The target is the DUF386 domain-containing protein from Macrococcus canis.

Target sequence: MLLMEYKNSKLQSDINNPVINKIIDYINEKSLDNVGQGIHTINDNFYYNVIEMNTTIAENREWESHKEFYDVHLILEGSERIQFNYLSNMNLEEYDAKNDWQKMNGNFKFDFILEEGDLLLLEPNDAHKTGIIINAPAPIRKVVFKVHI

Starting minibinder sequence: SKEEALRRLKEFLKQAVEGLPEAEDPEEYLEEKFTEAIEFRDKNGLTRKEEYEAFAEVARELFPELSDEEVEAVADAYMEGLQIHERLTFR

Backbone model:
């Protein structure tokens, strides 16, 4: 996983990562200010989902990882708590190949807050649970980019 | 209050079940009602367990002829549909 800071509409990266650079280039060219909720397909290997939701207790959220796509998470409005663990520490359930969803259960290793100005890259071995409250339920608007491995 | 939130959830669920036979597009209707139910649950700090139990109570009220086993089956089906919709919409 990579958690990094970016500071303005001309996003900057101290890390030369091709997936991160692809996301930064896309955002700088297309802007996300007015994108609508739902899936936006760029091509077979690159798409994103704009999500409007309320954060909730961890019990209501599901653990996940992905085998075929990198995730890049970006907050547009609000903040969320994310729980993380290594996939090897999790109790794996059935893999949904149609949707590229590795289902699992287990405890988190650590958690952190994702907010505006953060980029989060998640790889196949990064088990994550997203959309969790900071202190109380709150609205968020976020983008999850999918980049085919 | 949690008690008031649960009462309002049950009222929403009753209306949603009663409206399904009148829907022009049942699939679209269910997707809309699942979205509204998830948003209500999360905004009010309710759990999946509380949502299951609220639906089971509504099912017993609307369909008193159902056995306990039949109520559990319809509540399980509701929760499964809700979870699939949530995965497609809010992840």
């Amino acid at each position: 996983m990579l958690l990094m800071e970016y500071k303005n509409s001309k996003l900057q990266s101290d890390i030369n990562n091709p997936v991160i650079n692809k996301i930064i280039d896309y955002i700088n060219e297309k802007s996300l200010d007015n994108v609508g909720q739902g899936i936006h397909t760029i091509n077979d290997n690159f798409y994103y989902n704009v999500i409007e939701m309320n954060t909730t207790i961890a019990e209501n959220r599901e653990w996940e990882s992905h085998k075929e796509f990198y995730d890049v998470h970006l907050i547009l409005e609000g903040s969320e708590r994310i729980q993380f663990n290594y996939l090897s520490n999790m109790n794996l359930e059935e893999y949904d190949a149609k949707n590229d969803w590795q289902k699992m259960n287990g405890n988190f290793k650590f958690d952190f807050i994702l907010e505006e100005g953060d980029l989060l890259l998640l790889e196949p071995n990064d088990a994550h649970k997203t959309g969790i409250i900071i202190n109380a339920p709150a609205p968020i608007r976020k983008v999850v980019f999918k980049v085919h491995i | 209050s949690k008690e008031e939130a649960l009462r309002r959830l049950k009222e929403f669920l009753k209306q949603a079940v009663e409206g399904l036979p009148e829907a022009e597009d049942p699939e679209e209707y269910l997707e809309e009602k699942f979205t509204e139910a998830i948003e209500f649950r999360d905004k009010n700090g309710l759990t999946r367990k509380e949502e299951y139990e609220a639906f089971a109570e509504v099912a017993r009220e609307l369909f008193p002829e159902l056995s306990d086993e039949e109520v559990e089956a319809v509540a399980d089906a509701y929760m499964e549909g809700l979870q699939i919709h949530e995965r497609l919409t809010f992840r």

Every structure and binding outcome here comes from computation, and nothing was measured.

## Variant 1

Do the mutations Arg41 to Asn and Leu46 to Asn make this a weaker binder? Yes, it is predicted to be far weaker, so the starting design remains the baseline, the best design so far.

In that design, binder Arg41 rests against target Asn60, and the backbone of binder Leu46 hydrogen-bonds to the same residue. The variant has no reliable bound structure. Asn has the same backbone as Leu, so altered loop shape or lost Arg packing may be responsible.

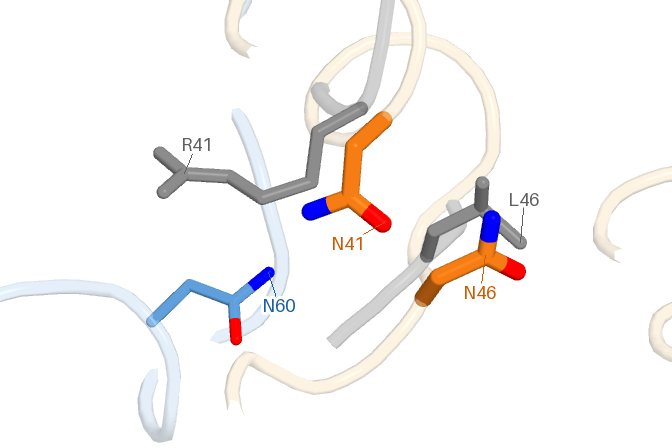
Binder Arg41 to Asn and Leu46 to Asn near target Asn60, with old side chains gray, new ones orange and target residues blue. In every panel, a dashed line is a polar contact in that particular model; the text follows the consensus of the predictions, so the two can differ.

## Variant 2

Do Gln83 to Phe and Phe90 to Leu raise affinity? No, they sharply reduce predicted affinity.

Binder Gln83 only grazes target Glu62, but binder Phe90 lies against target Glu52 and Met53 and makes a backbone hydrogen bond to Arg61. The variant cannot be placed with confidence. Leu may be a poor substitute for the broad aromatic ring, though neither mutation is tested alone.

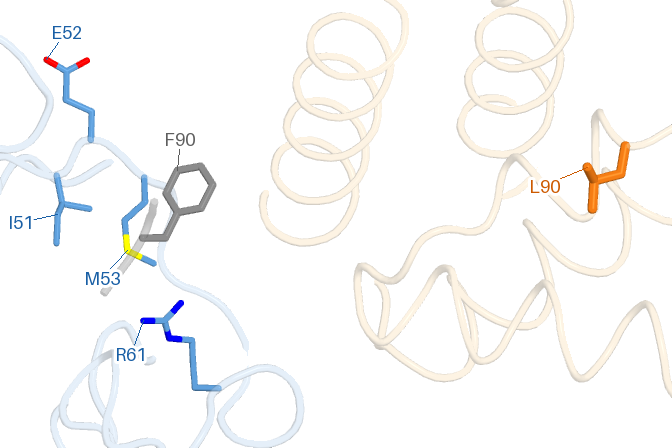
Phe90 to Leu, laid onto the baseline pose, with target Ile51, Glu52, Met53 and Arg61.

## Variant 3

Is a variant with Glu86 to Ile, Thr89 to Gln and Arg91 to Leu likely to gain or lose affinity? It is likely to lose a great deal.

Binder Glu86 and Arg91 form salt bridges with target Arg61 and Glu64, respectively, while binder Thr89 makes only marginal contact. Hydrophobic replacements can form neither bridge, which may explain why no convincing complex emerges.

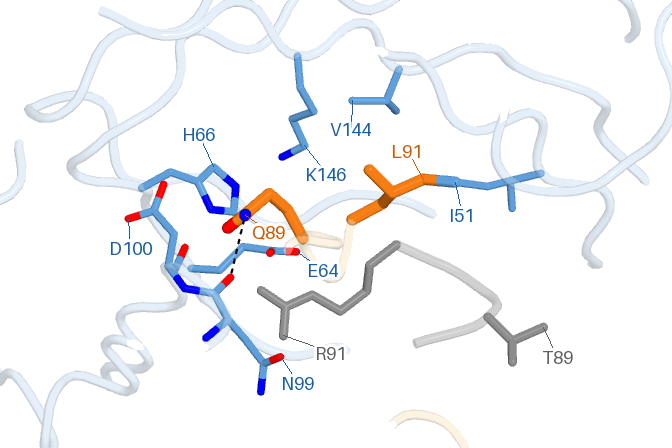
Arg91 to Leu and Thr89 to Gln, with target residues including Ile51 and Glu64.

## Variant 4

With Lys43 to Gln and Arg48 to Glu, is binding worse than the baseline's? Yes, it is computed to be much worse.

Binder Lys43 hardly reaches the target, whereas binder Arg48 hydrogen-bonds to target Asn60 and forms a salt bridge with Glu62. Reversing that charge could create repulsion, although the variant's position is too uncertain to confirm it.

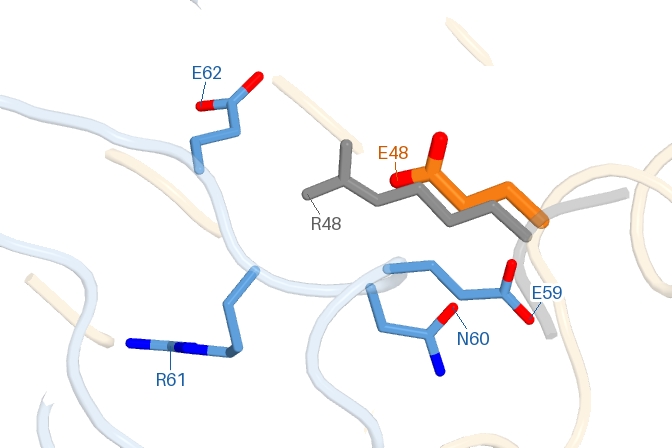
Arg48 to Glu, with target Glu59, Asn60, Arg61 and Glu62.

## Variant 5

Might Leu88 to Lys and Arg91 to Ser weaken the binder? In fact, it is predicted to be far stronger, and both mutations enter the baseline.

Binder position 88 remains in light contact with target Asn49. Binder Ser91 still packs against target Trp101 but gives up the salt bridge to Glu64 and the backbone hydrogen bond to Asn49. Binder Arg48 also loses its bridge to target Glu62. These losses do not explain the gain, but they suggest that neither bridge is essential.

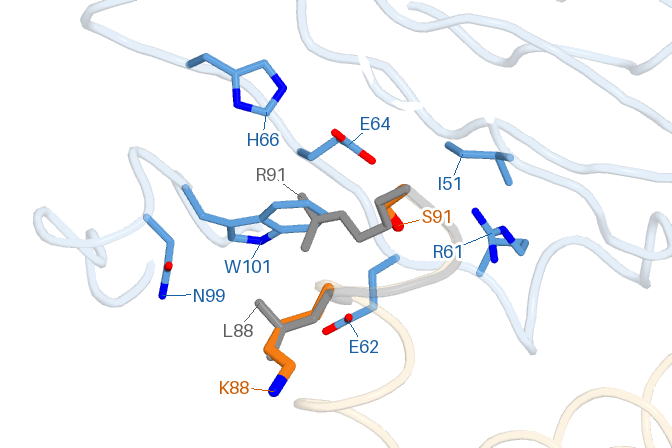
Arg91 to Ser and Leu88 to Lys, with target residues including Glu64 and Trp101.

## Variant 6

Are Leu46 to Met and Lys88 to Asp a gain-of-affinity pair? No, modelled affinity falls steeply.

Binder Met46 keeps the backbone bond to target Asn60, and binder Asp88 stays peripheral, but the binder shifts. Its Thr89 gains contacts with target Met53 and Arg61, while its Thr47 leaves target Ile57 and its Arg48 loses hold of target Asn60. That exchange appears unfavorable.

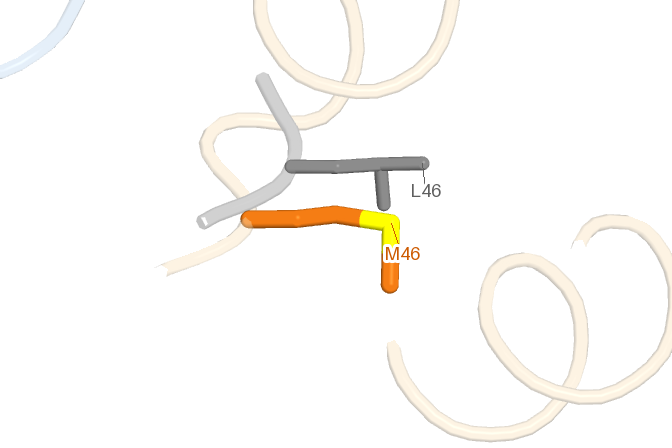
Leu46 to Met, with no target residue close enough to draw.

## Variant 7

Should we expect Lys43 to Pro and Gly45 to Tyr to raise or lower affinity? Expect a large loss.

Both original binder residues merely brush the target near Pro137, yet the variant finds no dependable pose. Proline may disrupt the binder's second helix, and Tyr may not suit the loop shape that glycine allows.

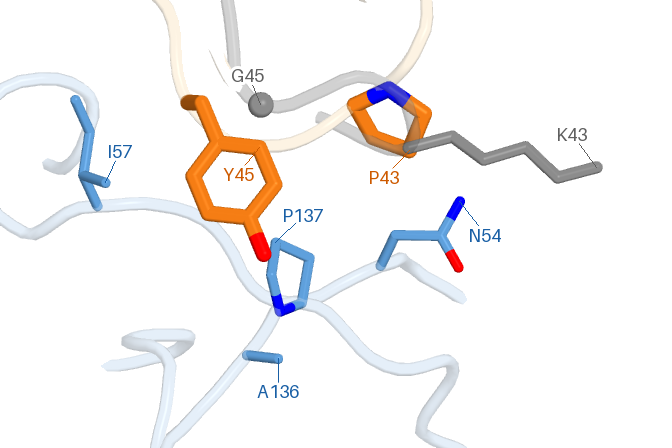
Gly45 to Tyr and Lys43 to Pro, with target Asn54, Ile57, Ala136 and Pro137.

## Variant 8

Is the variant with Glu50 to Asp, Gln83 to Leu and Thr89 to Asn a worse binder than the baseline? No, it is predicted to be about equivalent, and the baseline stays.

Binder Leu83 still packs against target Glu62 without the hydrogen bond that Gln makes in this baseline, so that bond seems dispensable. Binder position 50 has no lasting target contact, and position 89 remains marginal.

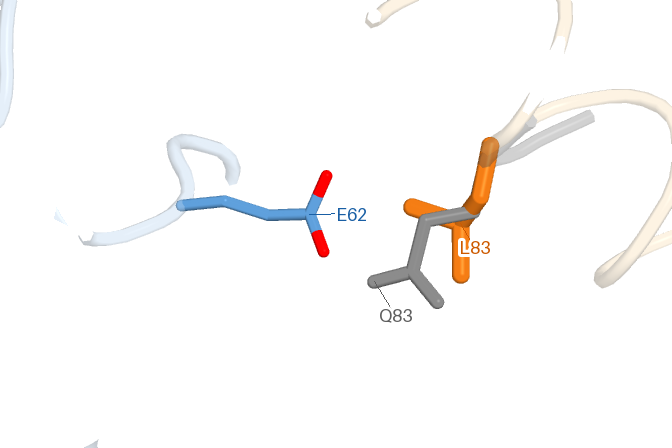
Gln83 to Leu beside target Glu62.

## Variant 9

Do Arg48 to Leu, Val74 to Glu and Thr89 to Tyr make a weaker binder? No, the prediction is a stronger one, and all three are carried forward.

Binder Leu48 preserves the packing and backbone hydrogen bond with target Asn60, so those contacts need no positive charge. Binder position 74 makes no stable contact, Tyr89 only skims the target, and Arg41 stops packing against target Asn60. The contacts leave the source of the gain unclear.

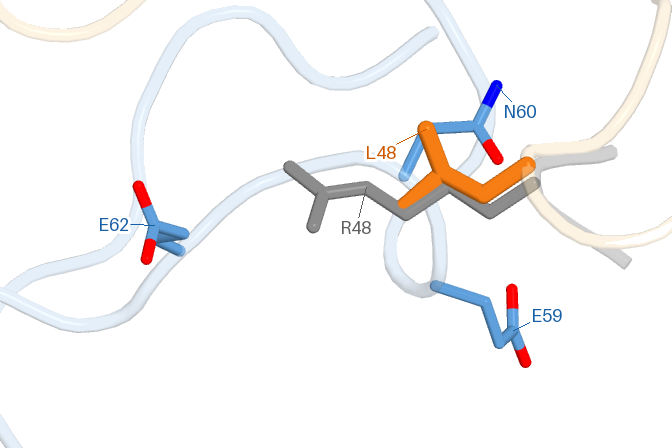
Arg48 to Leu, with target Glu59, Asn60 and Glu62.

## Variant 10

Do Arg41 to Leu, Leu48 to Asp and Lys88 to Arg improve affinity? No, computed affinity drops greatly.

Binder Arg41 and Lys88 touch the target only lightly, while binder Leu48 holds target Asn60. No trustworthy pose remains. As with Glu earlier, an acid at position 48 may be unwelcome near target Glu62, but the other mutations could contribute.

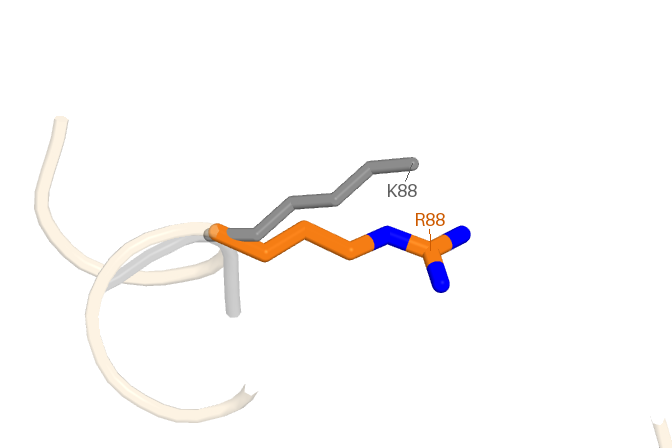
Lys88 to Arg, laid onto the baseline pose, with no target residue near enough to draw.

## Variant 11

Are Leu48 to Ile and Glu86 to Trp likely to bring a gain or a loss of affinity? A large loss is likely.

Binder Ile48 retains the contacts with target Asn60. Binder Trp86 replaces the salt bridge to target Arg61 with packing against Arg61, Glu62 and Trp101. Meanwhile, binder Asp42 and Arg87 lose packing with target Asn54 and Glu62, respectively. The added aromatic surface apparently fails to compensate.

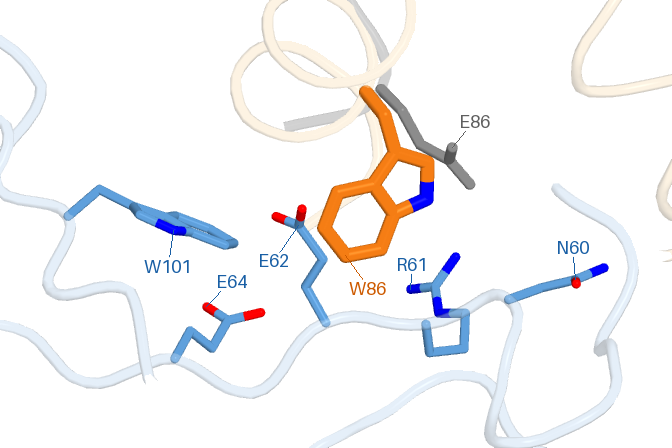
Glu86 to Trp, with target residues including Arg61, Glu62 and Trp101.

## Variant 12

Does a variant with Arg41 to Gln, Leu48 to Trp and Ser91 to Lys bind worse than the baseline? Yes, it is modelled as far worse.

Binder Leu48 and Ser91 sit against target Asn60 and Trp101, respectively, with binder Arg41 at the fringe. Larger side chains at 48 and 91 might crowd these sites, but there is no reliable complex to check.

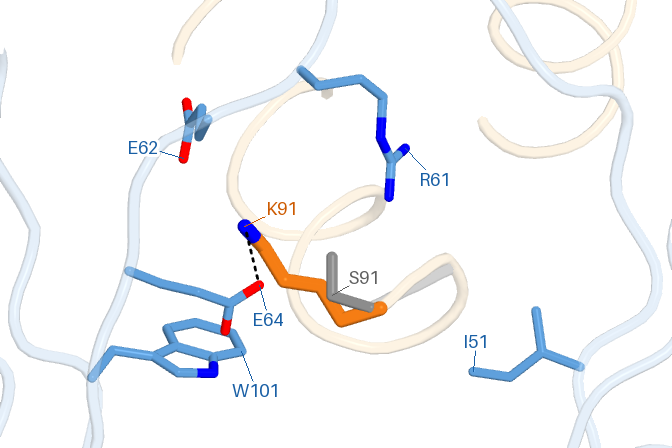
Ser91 to Lys, with target residues including Glu64 and Trp101.

## Variant 13

Would Leu46 to Glu and Tyr89 to Phe weaken binding? Yes, predicted binding is much weaker.

Binder Tyr89 scarcely meets target Asn49 and Ile51, and Phe removes only its hydroxyl. Adding charge at binder position 46, whose backbone bonds to target Asn60, is the more drastic change and perhaps why the pose becomes uncertain.

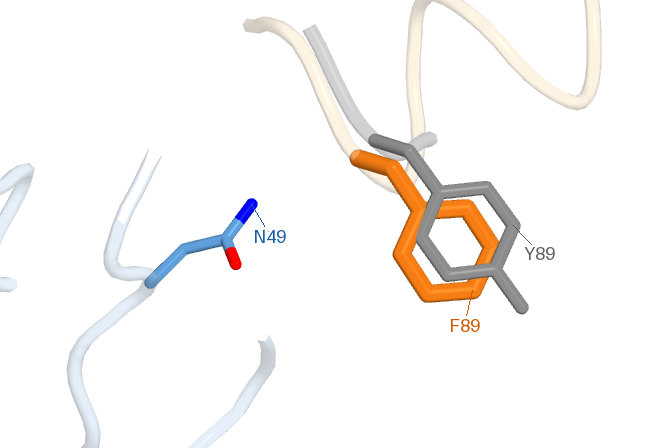
Tyr89 to Phe near target Asn49.

## Variant 14

Is there an affinity gain from Asp42 to Gly and Glu86 to Pro? No, a severe reduction is predicted.

Binder Asp42 packs against target Asn54 and Thr56 and hydrogen-bonds to Thr56, while binder Glu86 pairs with target Arg61. The replacements remove both side chains and tend to destabilize helices. Either effect could account for the lack of a well-defined complex.

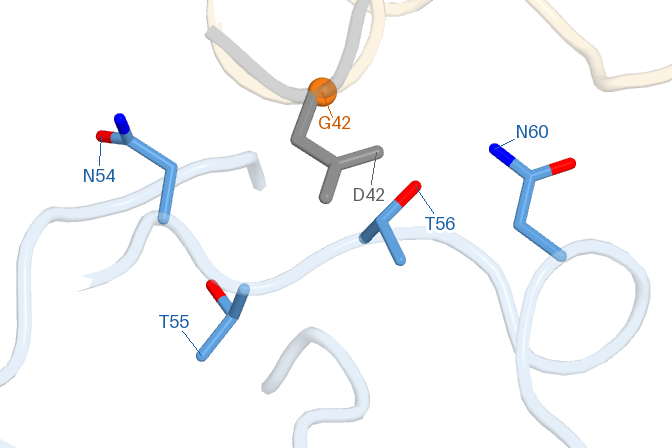
Asp42 to Gly, laid onto the baseline pose, with target Asn54, Thr55, Thr56 and Asn60.

## Variant 15

Which way is affinity likely to move with Leu46 to Tyr and Arg87 to Tyr? It is expected to fall a long way.

Binder Arg87 lies against target Glu62, Trp101 and Lys103, forming a salt bridge with Glu62. Tyr would remove the like charge beside Lys103 but sacrifice the bridge. The binder loop that bonds to target Asn60 changes too, and the variant has no credible placement.

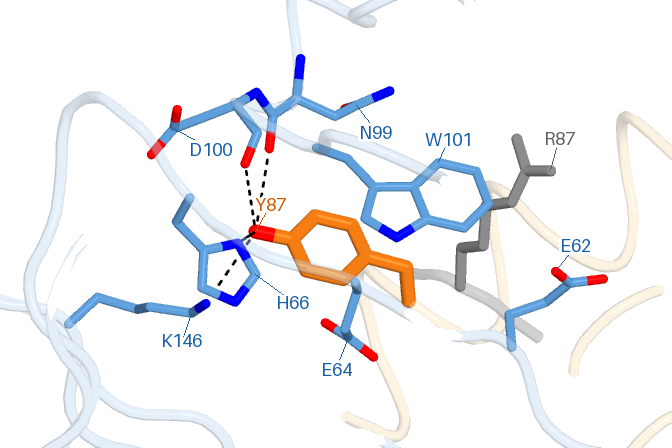
Arg87 to Tyr, with target residues including Glu62, Glu64 and Trp101.

## Variant 16

Do Arg41 to Gly, Arg87 to Leu and Phe90 to Ser leave binding worse than the baseline's? Yes, it is predicted to be far worse.

Binder Arg41 offers little direct contact. However, Leu87 cannot form a salt bridge with target Glu62, and Ser90 has little surface to lay against target Met53. Losing both anchors plausibly explains why no clear pose survives.

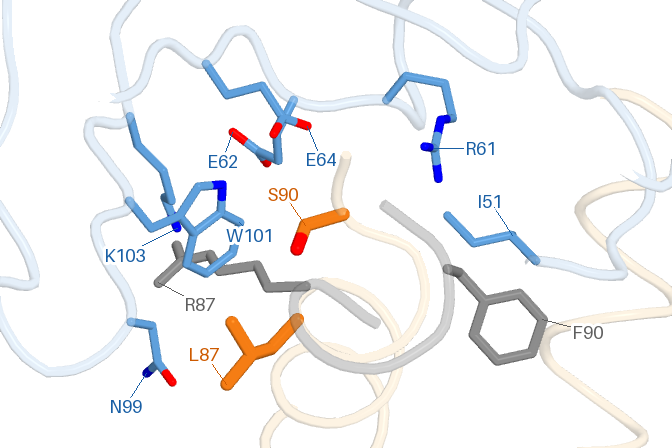
Arg87 to Leu and Phe90 to Ser, with target residues including Arg61, Glu62 and Trp101.

## Variant 17

Is the binder weaker with Tyr89 to Val and Phe90 to Ile? Yes, it is computed to be weaker.

Binder position 89 stays peripheral. Binder Ile90 keeps the packing with target Met53 but loses the backbone hydrogen bond to Arg61, while binder Ser91 gains one to target Asn49. The aromatic ring may position the backbone better than a branched side chain does.

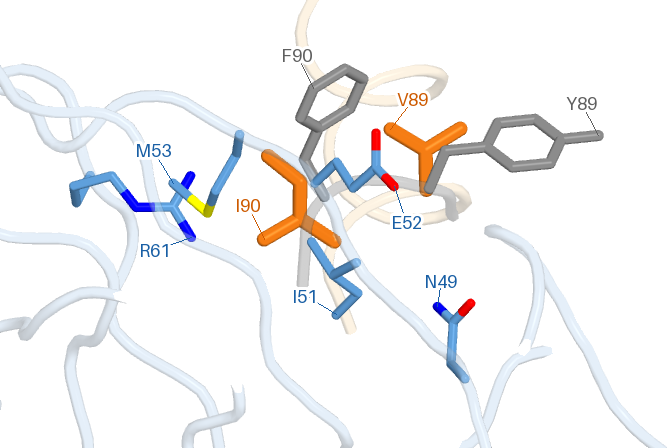
Phe90 to Ile and Tyr89 to Val, with target residues including Asn49, Met53 and Arg61.

## Variant 18

Do Glu39 to Asp and Glu51 to Gln increase affinity? Yes, predicted affinity improves, and both join the baseline.

Binder Glu39 grazes target Asn54, and the shorter Asp also brushes Glu52 and Met53. Binder position 51 loses a negative charge but has no persistent target contact before or after. Such small contact changes do not explain the improvement.

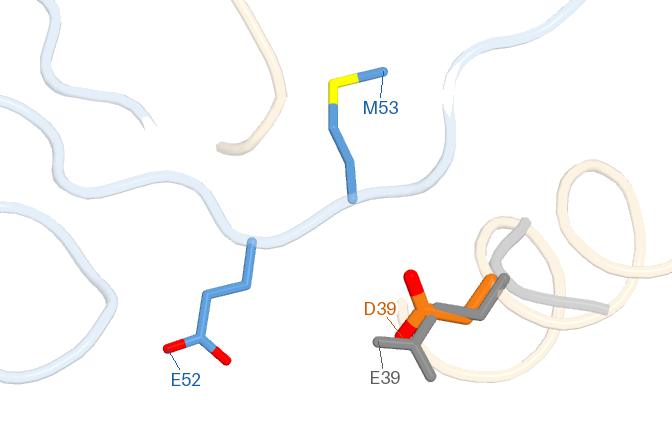
Glu39 to Asp, with target Glu52 and Met53.

## Variant 19

Is a variant with Leu46 to Ala and Glu86 to Met likely to gain or lose affinity? It is likely to lose heavily.

Binder Met86 cannot reproduce the salt bridge to target Arg61, and Ala46 may give less support to the binder loop that bonds to target Asn60. The bound arrangement is uncertain, and either mutation could be responsible.

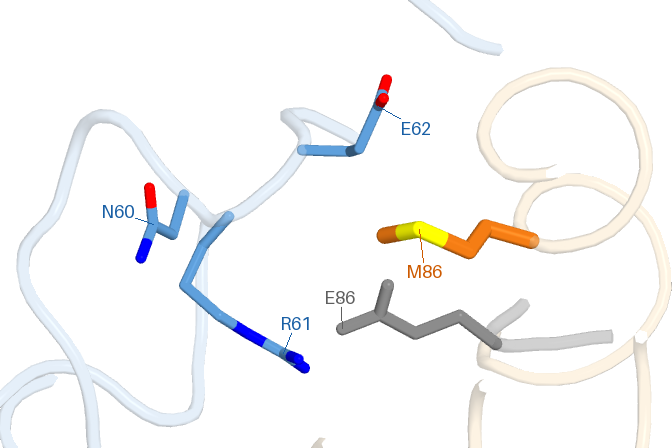
Glu86 to Met, with target Asn60, Arg61 and Glu62.

## What the predictions favor

The best design is variant 18, which has a confidently modelled interface and is predicted to bind far better than the start. It carries Glu39 to Asp, Arg48 to Leu, Glu51 to Gln, Val74 to Glu, Leu88 to Lys, Thr89 to Tyr and Arg91 to Ser.

Final sequence: SKEEALRRLKEFLKQAVEGLPEAEDPEEYLEEKFTEAIDFRDKNGLTLKEQYEAFAEVARELFPELSDEEVEAEADAYMEGLQIHERKYFS

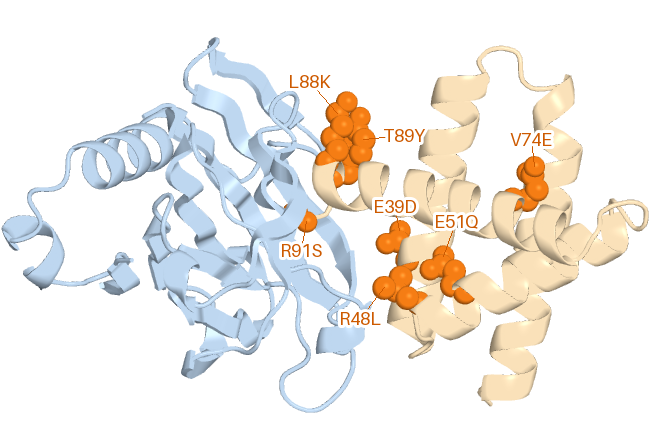
The final complex, with the target pale blue, the binder pale orange and side chains that differ from the start as orange spheres.

Because every variant combines mutations, preferences at single positions are inferences. The predictions favor a binder that grips the target stretch from Met53 to Glu62 with two groups of residues. In the first, binder Asp42 supplies a short polar side chain for target Asn54 and Thr56, and binder Thr47 rests against target Ile57. Binder Leu46 and Leu48 both hydrogen-bond to target Asn60 through their backbones. Their side chains still seem to matter, since every variant replacing either leucine fares far worse.

In the second group, the predictions favor complementary charges, with binder Glu86 facing target Arg61 and binder Arg87 facing target Glu62 beside Trp101. They also favor aromatic Phe90 against target Met53 and small Ser91 against target Trp101. In the final complex, binder Lys88 adds packing with target Ile39 and a backbone hydrogen bond to Asn49.

Binder positions 50, 51, 74 and 89 make little or no contact and appear more open to change. The predictions argue against acids at 48, uncharged replacements at 86 or 87, loss of the ring at 90, and proline or glycine in the helices that meet the target.